Target, an AB hydrolase-1 domain-containing protein from the grasses (Poaceae): MHMAAPAVSGEAASSCKGNKHIVLVHGACHGGWSWFKVATRLRAAGHRVSTPDLAASGVDPRPLREVPTFRDYTRPLLDLLESLPPAGEKVVLVGHSLGGISVALAAELFPEKIAAAVFLSAFMPDHKSPPSHVLEKFVEGRTLDWKDTEMKPQDPEGKLPISMLFGPVVTRSNFYQLCSPEDFTLGRSLMRVGSMFVEDLKLQRPYSEARYGCVRKVFIVCKDDLAIVEGFQRWMIRNNPVDEVKEIDGADHMAMLSTPTQLTQCLSDIAETYA

Starting design, a 70-residue minibinder: MRNADLDEEAFDALLDRYLRDGDRDDAYEIYRLMRENGFSKSHIAFYLFVLGGRRDIFARVDEVDAEYLR

Modelled complex:
Amino acid sequence: MHMAAPAVSGEAASSCKGNKHIVLVHGACHGGWSWFKVATRLRAAGHRVSTPDLAASGVDPRPLREVPTFRDYTRPLLDLLESLPPAGEKVVLVGHSLGGISVALAAELFPEKIAAAVFLSAFMPDHKSPPSHVLEKFVEGRTLDWKDTEMKPQDPEGKLPISMLFGPVVTRSNFYQLCSPEDFTLGRSLMRVGSMFVEDLKLQRPYSEARYGCVRKVFIVCKDDLAIVEGFQRWMIRNNPVDEVKEIDGADHMAMLSTPTQLTQCLSDIAETYA
Amino acid sequence: MRNADLDEEAFDALLDRYLRDGDRDDAYEIYRLMRENGFSKSHIAFYLFVLGGRRDIFARVDEVDAEYLR
Repeated sequence: MHMAAPAVSGEAASSCKGNKHIVLVHGACHGGWSWFKVATRLRAAGHRVSTPDLAASGVDPRPLREVPTFRDYTRPLLDLLESLPPAGEKVVLVGHSLGGISVALAAELFPEKIAAAVFLSAFMPDHKSPPSHVLEKFVEGRTLDWKDTEMKPQDPEGKLPISMLFGPVVTRSNFYQLCSPEDFTLGRSLMRVGSMFVEDLKLQRPYSEARYGCVRKVFIVCKDDLAIVEGFQRWMIRNNPVDEVKEIDGADHMAMLSTPTQLTQCLSDIAETYA
Repeated sequence: MRNADLDEEAFDALLDRYLRDGDRDDAYEIYRLMRENGFSKSHIAFYLFVLGGRRDIFARVDEVDAEYLR
């Protein structure tokens, strides 16, 4: 099937060009590098795409021990949003996995700059509980066996977060199980020690209904995710209803790697609808 | 965990108690049950830390595991 005929449809609404700003926020132990397929496709469609490295992630030079709080971890995203003109364009802000809590923090601090917060199989806090609550519920459910994940205290006094680094077994079996061998090799080469920042997140006040709660939200369900299983994704949606739910069949936890075309389409559609 | 004999109702009751007070003896019993069901030492330490605040388990995991093996 050739697509040349769409030009004759004559819908001069210029819907064939993207013109939105989309910010893609990685999850634990990952970096902006994880979005390379999706960022390339979205830019080819005309969108402005930002893929910040959070602190101690990707090519950020800071070691984890210099990042004591979740706000410090999220700082590169917060700086990006702060730098946007006050009366300027709003962004579509996409969080993957742990990056959902970074997106929620950003939405609490800069709700006026966000057209939609998008949760791609991501932890999505409510506005009634500390943001750690969604992580606690996830762990309590025991739906992910952490297997060969390394988890270590960084200091005896507990002022630094518990460090975490996914091992090759859990990465293959639970995160990347539908990714190509080349994508798995890339992920293993670029992962860095990170943290879920659970203790710091337990100390945070619930994000507010008036700010985070009022930001438009879309959840993208990854149907074949074996790290954050569909049942838990659905629980988070029931616990904190969103404006729209989209689904991707065939997506494992790393949908930006395993189903990049479908995810790109979802994000383009969201940008056109909300931004 | 084909050989596991985890009684989910009893485990949930134990977990509910641990969630309320972070009691050390409850933590050790949860540790024992999870080890018997094939979970790693690091996994269980993280589980107990996240849910009951027992950060000290990480520093003492080998001691706790030795008590399990006895």

The site combined nonpolar target residues, including Val139, Trp146, Met151, Ile162 and Met196, with charged ones such as Arg142, Asp145, Asp155 and Glu199. The binder faced it mainly through helices 3 and 4. Below, residues numbered up to 70 belong to the binder and higher numbers to the target. All structures and binding effects were computed, and none has been tested experimentally.

## Candidate 1: F49W

Phe49, in helix 3, rested against the target's Ile162 and Glu199. Enlarging it to tryptophan was predicted to impair binding. Trp49 kept both contacts, reached Val198 and hydrogen-bonded to Glu199, so the contacts did not explain the decline.

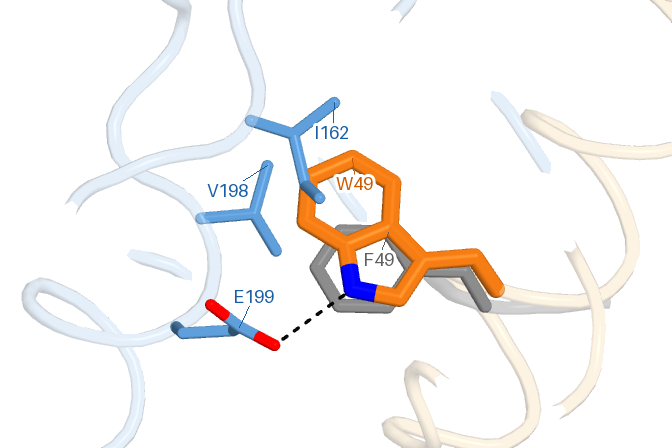
F49W beside Ile162, Val198 and Glu199, with the old side chain gray, the new one orange and target residues blue. Dashes in these pictures mark polar contacts in a single prediction; the text counts only contacts that most of the models share.

## Candidate 2: S42F, L51N and R55L

In helix 3, Ser42 grazed the target's Thr149 and Met151, and Leu51 lay against Glu136 and Glu140. Arg55, in helix 4, formed salt bridges with Asp155 and Glu199, touched Gly158 and Ile162, and hydrogen-bonded to the Leu160 backbone. The calculation strongly disfavored this candidate, and no reliable bound arrangement emerged. Losing a positive charge between two acids was one plausible cause among three simultaneous changes.

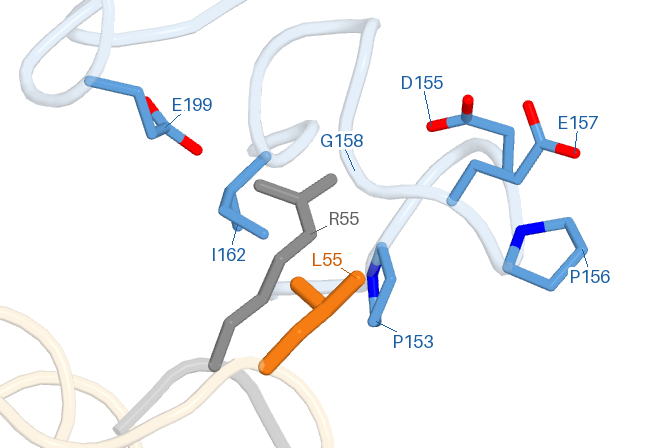
R55L near the target's Asp155, Gly158, Ile162 and Glu199.

## Candidate 3: G22H

Gly22 lay in a loop without lasting target contact. Histidine there left predicted binding essentially unchanged. It likewise stayed clear of the target, and the starting sequence remained the working design.

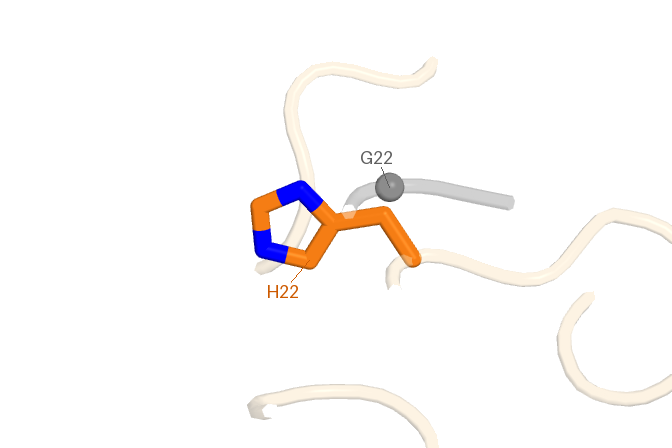
G22H, with no target residue near enough to draw.

## Candidate 4: F39S and R70A

Of these two loop residues, Phe39 leaned on the target's Asp145, while the terminal Arg70 had no stable partner. The pair was predicted to improve binding and entered the working design. Ser39 only brushed Asp145, and Ala70 remained uninvolved. A small polar residue may have suited the acidic neighbor better than an aromatic ring, though neither mutation was tried alone.

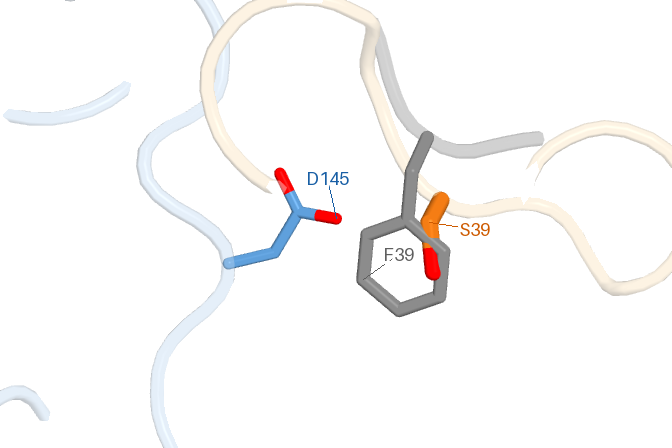
F39S beside the target's Asp145.

## Candidate 5: E8D, S42V and R55D

Glu8, in a loop, formed a salt bridge with the target's Arg142. Ser42 now hydrogen-bonded to the backbone of Lys147 and Thr149, and Arg55 bridged Asp155 and Glu199. A large impairment of binding was predicted. Neither new aspartate held a contact, Val42 traded the hydrogen bonds for packing on Met151, and Ser40 lost its hold on Asp145 and Lys147. Charge repulsion at position 55 and the missing hydroxyl at 42 could both have contributed.

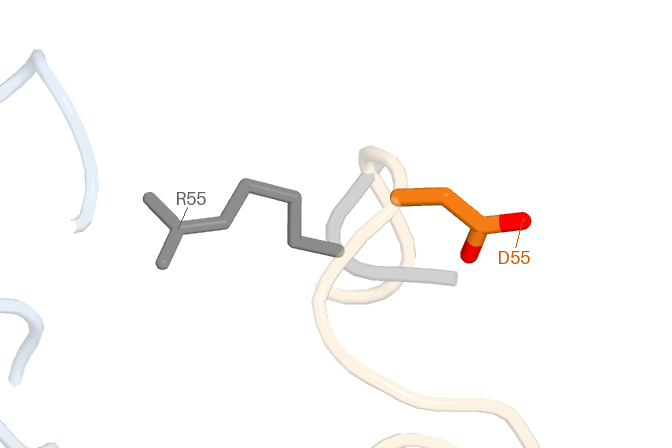
R55D, with the old binder overlaid on the new pose and no target residue near enough to draw.

## Candidate 6: L51F

Leu51 lay against Val139 and Glu140 on a target helix. The calculation had no clear preference between it and phenylalanine, so leucine stayed. Phe51 touched the same residues, suggesting room for a larger hydrophobic group but no reward for it.

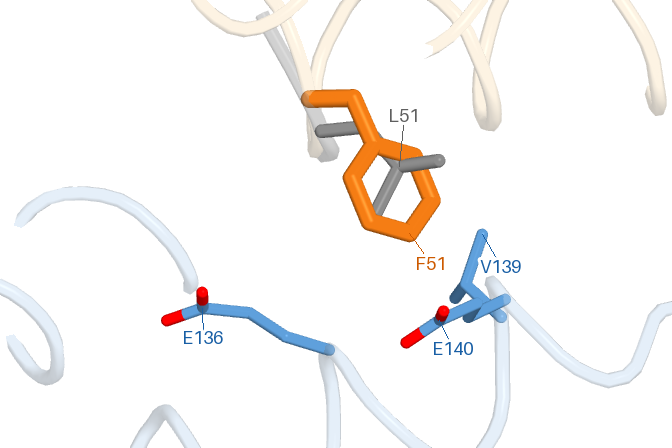
L51F near the target's Glu136, Val139 and Glu140.

## Candidate 7: M34L and Y47V

Met34, in helix 2, skimmed the target's Arg142, while Tyr47, in helix 3, lay against both Arg142 and Val139. Together the mutations were disfavored by the calculation. Leu34 was as peripheral as methionine, but Val47 reached only Val139. The loss of an aromatic face against the arginine seemed the likelier cause.

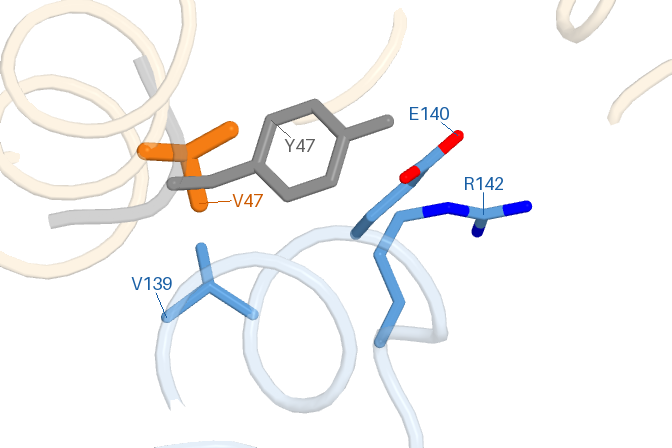
Y47V near the target's Val139, Glu140 and Arg142.

## Candidate 8: F46V

From helix 3, Phe46 contacted the target's Val139, Trp146, Met151, Met196 and Val198. Valine was predicted to impair binding. It retained only Trp146 and Met151, and was probably too short to fill this hydrophobic pocket.

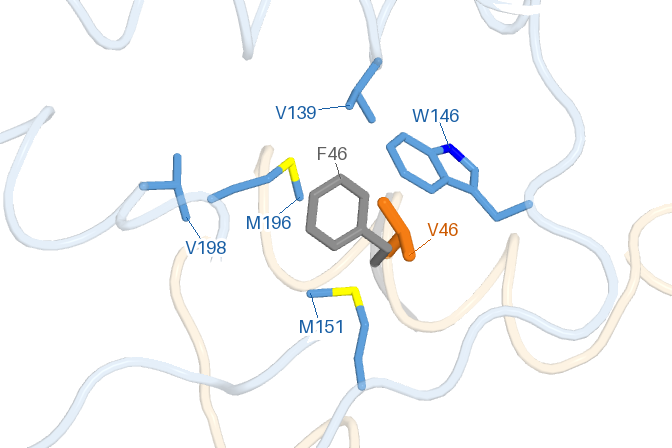
F46V among the target's Val139, Trp146, Met151, Met196 and Val198.

## Candidate 9: V64L

Val64, in helix 4, made no persistent contact with the target. The calculation favored leucine, which was carried forward. Leu64 also stayed off the interface, while Phe46 gained contact with Met164 and Arg55 lost its bridge to Asp155. The benefit was presumably indirect, perhaps arising from packing within the binder.

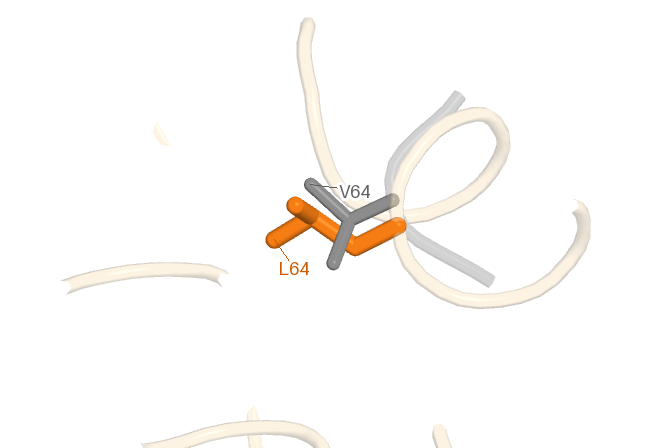
V64L, with no target residue within drawing distance.

## Candidate 10: E8S, D12R and S42T

By this stage neither Glu8 nor Asp12, in helix 1, engaged the target steadily, whereas Ser42 bonded to the Lys147 and Thr149 backbone. The three mutations were predicted to improve binding and joined the working design. Thr42 preserved those bonds and added packing on Thr149 and Met151, as might be expected of a hydroxyl paired with a methyl group. Ser8 and Arg12 found no steady partners, but Leu6 and Asp7 engaged Arg142, and Arg55 recovered Asp155. The gain could not be assigned to one mutation.

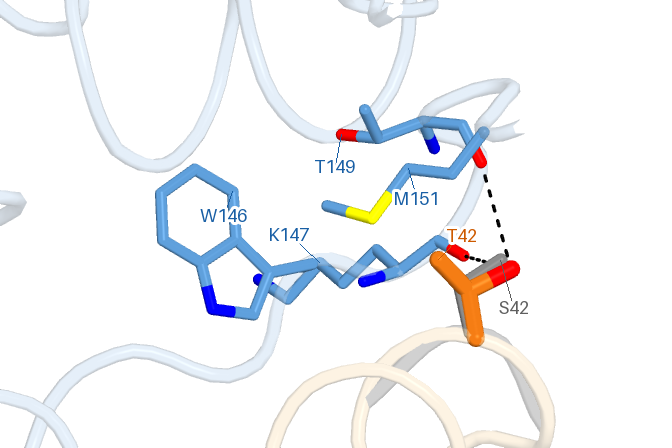
S42T beside the target's Trp146, Lys147, Thr149 and Met151.

## Candidate 11: L6Q and H43K

Leu6, in a loop, packed against the target's Arg142 and hydrogen-bonded to it through the main chain. His43, in helix 3, touched Asp145 and Trp146 and bonded to the Leu144 backbone. This pair was heavily disfavored by the calculation. Gln6 kept only the hydrogen bond, Lys43 kept only Trp146, and Ser40 lost its bonds to Asp145 and Lys147. Disrupted pairing with this target loop may have been responsible.

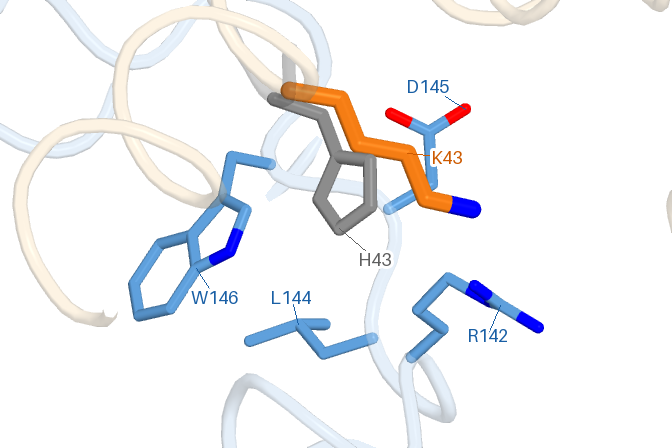
H43K near the target's Arg142, Leu144, Asp145 and Trp146.

## Candidate 12: R2Q, F46K and F58I

Arg2 sat in a loop without steady contacts, Phe46 filled the hydrophobic pocket, and Phe58, in helix 4, covered the target's Met151, Pro153 and Ile162. The combination was predicted to impair binding severely. Gln2 remained uninvolved and Ile58 kept the same partners, but Lys46 lost Val139, Met196 and Val198. A charge in nonpolar surroundings was the leading suspect.

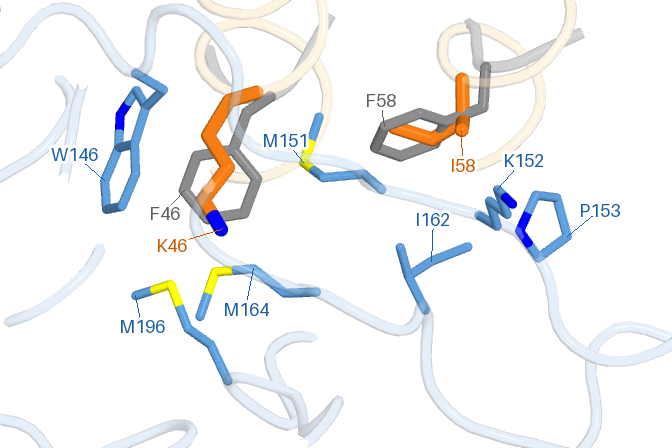
F46K and F58I near the target's Trp146, Met151, Pro153, Ile162 and Met196.

## Candidate 13: H43D

His43 bonded to the target's Leu144 backbone and lay against Asp145 and Trp146. Aspartate made little difference to predicted binding and was not adopted. Asp43 kept the packing, although it lost the bond and sat near the like-charged Asp145. A new Arg12 salt bridge to Glu140 may have compensated. Histidine was thus apparently dispensable, so its loss alone was unlikely to explain candidate 11.

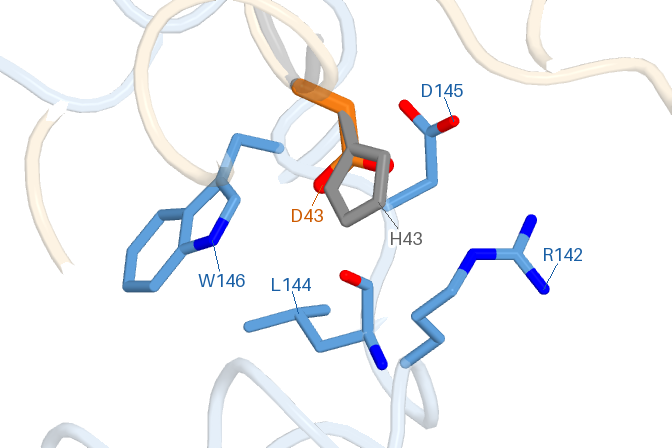
H43D beside the target's Leu144, Asp145 and Trp146.

## Candidate 14: S40H and R55S

Ser40, in a loop, hydrogen-bonded to the target's Asp145 and Lys147 backbone, while Arg55 linked Asp155, Glu199 and Leu160. The calculation disfavored the double mutation. His40 kept the bonds to Asp145 but not to Lys147, and Ser55 merely grazed Pro153, Gly158 and Ile162. Serine presumably lacked the reach and charge needed to span the two acids.

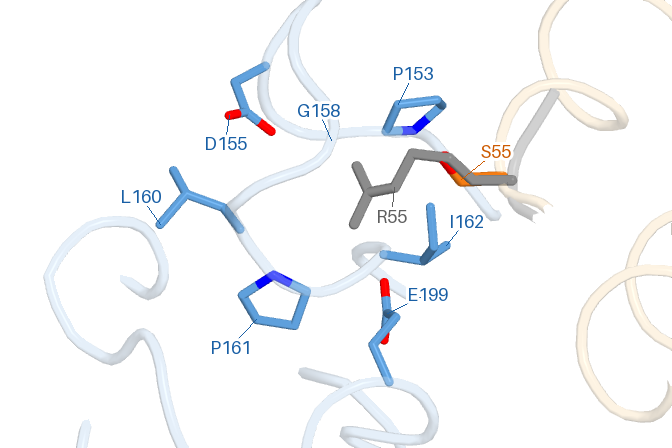
R55S near the target's Asp155, Leu160, Ile162 and Glu199.

## Candidate 15: F46K and V50I

Phe46 occupied its pocket, and Val50, a helical turn away, touched the target's Glu136, Val139 and Val198, with a main-chain bond to Lys202. Predicted binding was greatly impaired. Ile50 kept that bond and exchanged Glu136 for Met196, while Lys46 again reached only Trp146 and Met151. The recurrence pointed to the lysine, though it was never tried alone.

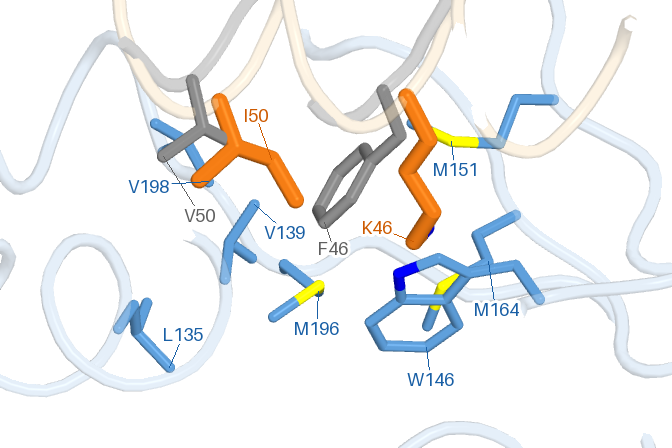
F46K and V50I among the target's Val139, Trp146, Met151, Met196 and Val198.

## The resulting design

Candidate 10 was the best overall, carrying E8S, D12R, F39S, S42T, V64L and R70A. The calculation strongly favored it over the start and modeled its interface with confidence.

Final sequence: MRNADLDSEAFRALLDRYLRDGDRDDAYEIYRLMRENGSSKTHIAFYLFVLGGRRDIFARVDELDAEYLA

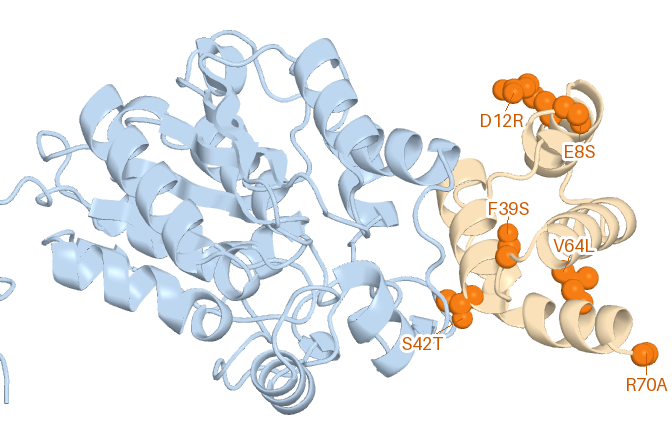
The final complex, with the target pale blue, the binder pale orange and side chains that differ from the start as orange spheres.

The predictions favored a large hydrophobic ring at binder position 46, in the pocket around the target's Trp146, supported by Tyr47, Phe49, Val50 and Phe58. They also favored a long, positive side chain at 55 between Asp155 and Glu199, although Arg55 was only ever replaced alongside other mutations. On similarly combined evidence, small hydroxyl-bearing residues at 40 and 42 suited the target loop from Asp145 to Thr149, while Leu6, Asp7 and Tyr47 engaged Arg142. Positions 43 and 51 tolerated aspartate and phenylalanine, respectively, and leucine was preferred at 64 despite lying off the interface. The changes to avoid, by these calculations, were a small or charged residue at 46, tryptophan at 49 and, less certainly, shortening Tyr47, removing the hydroxyl at 42 or giving up the positive charge at 55.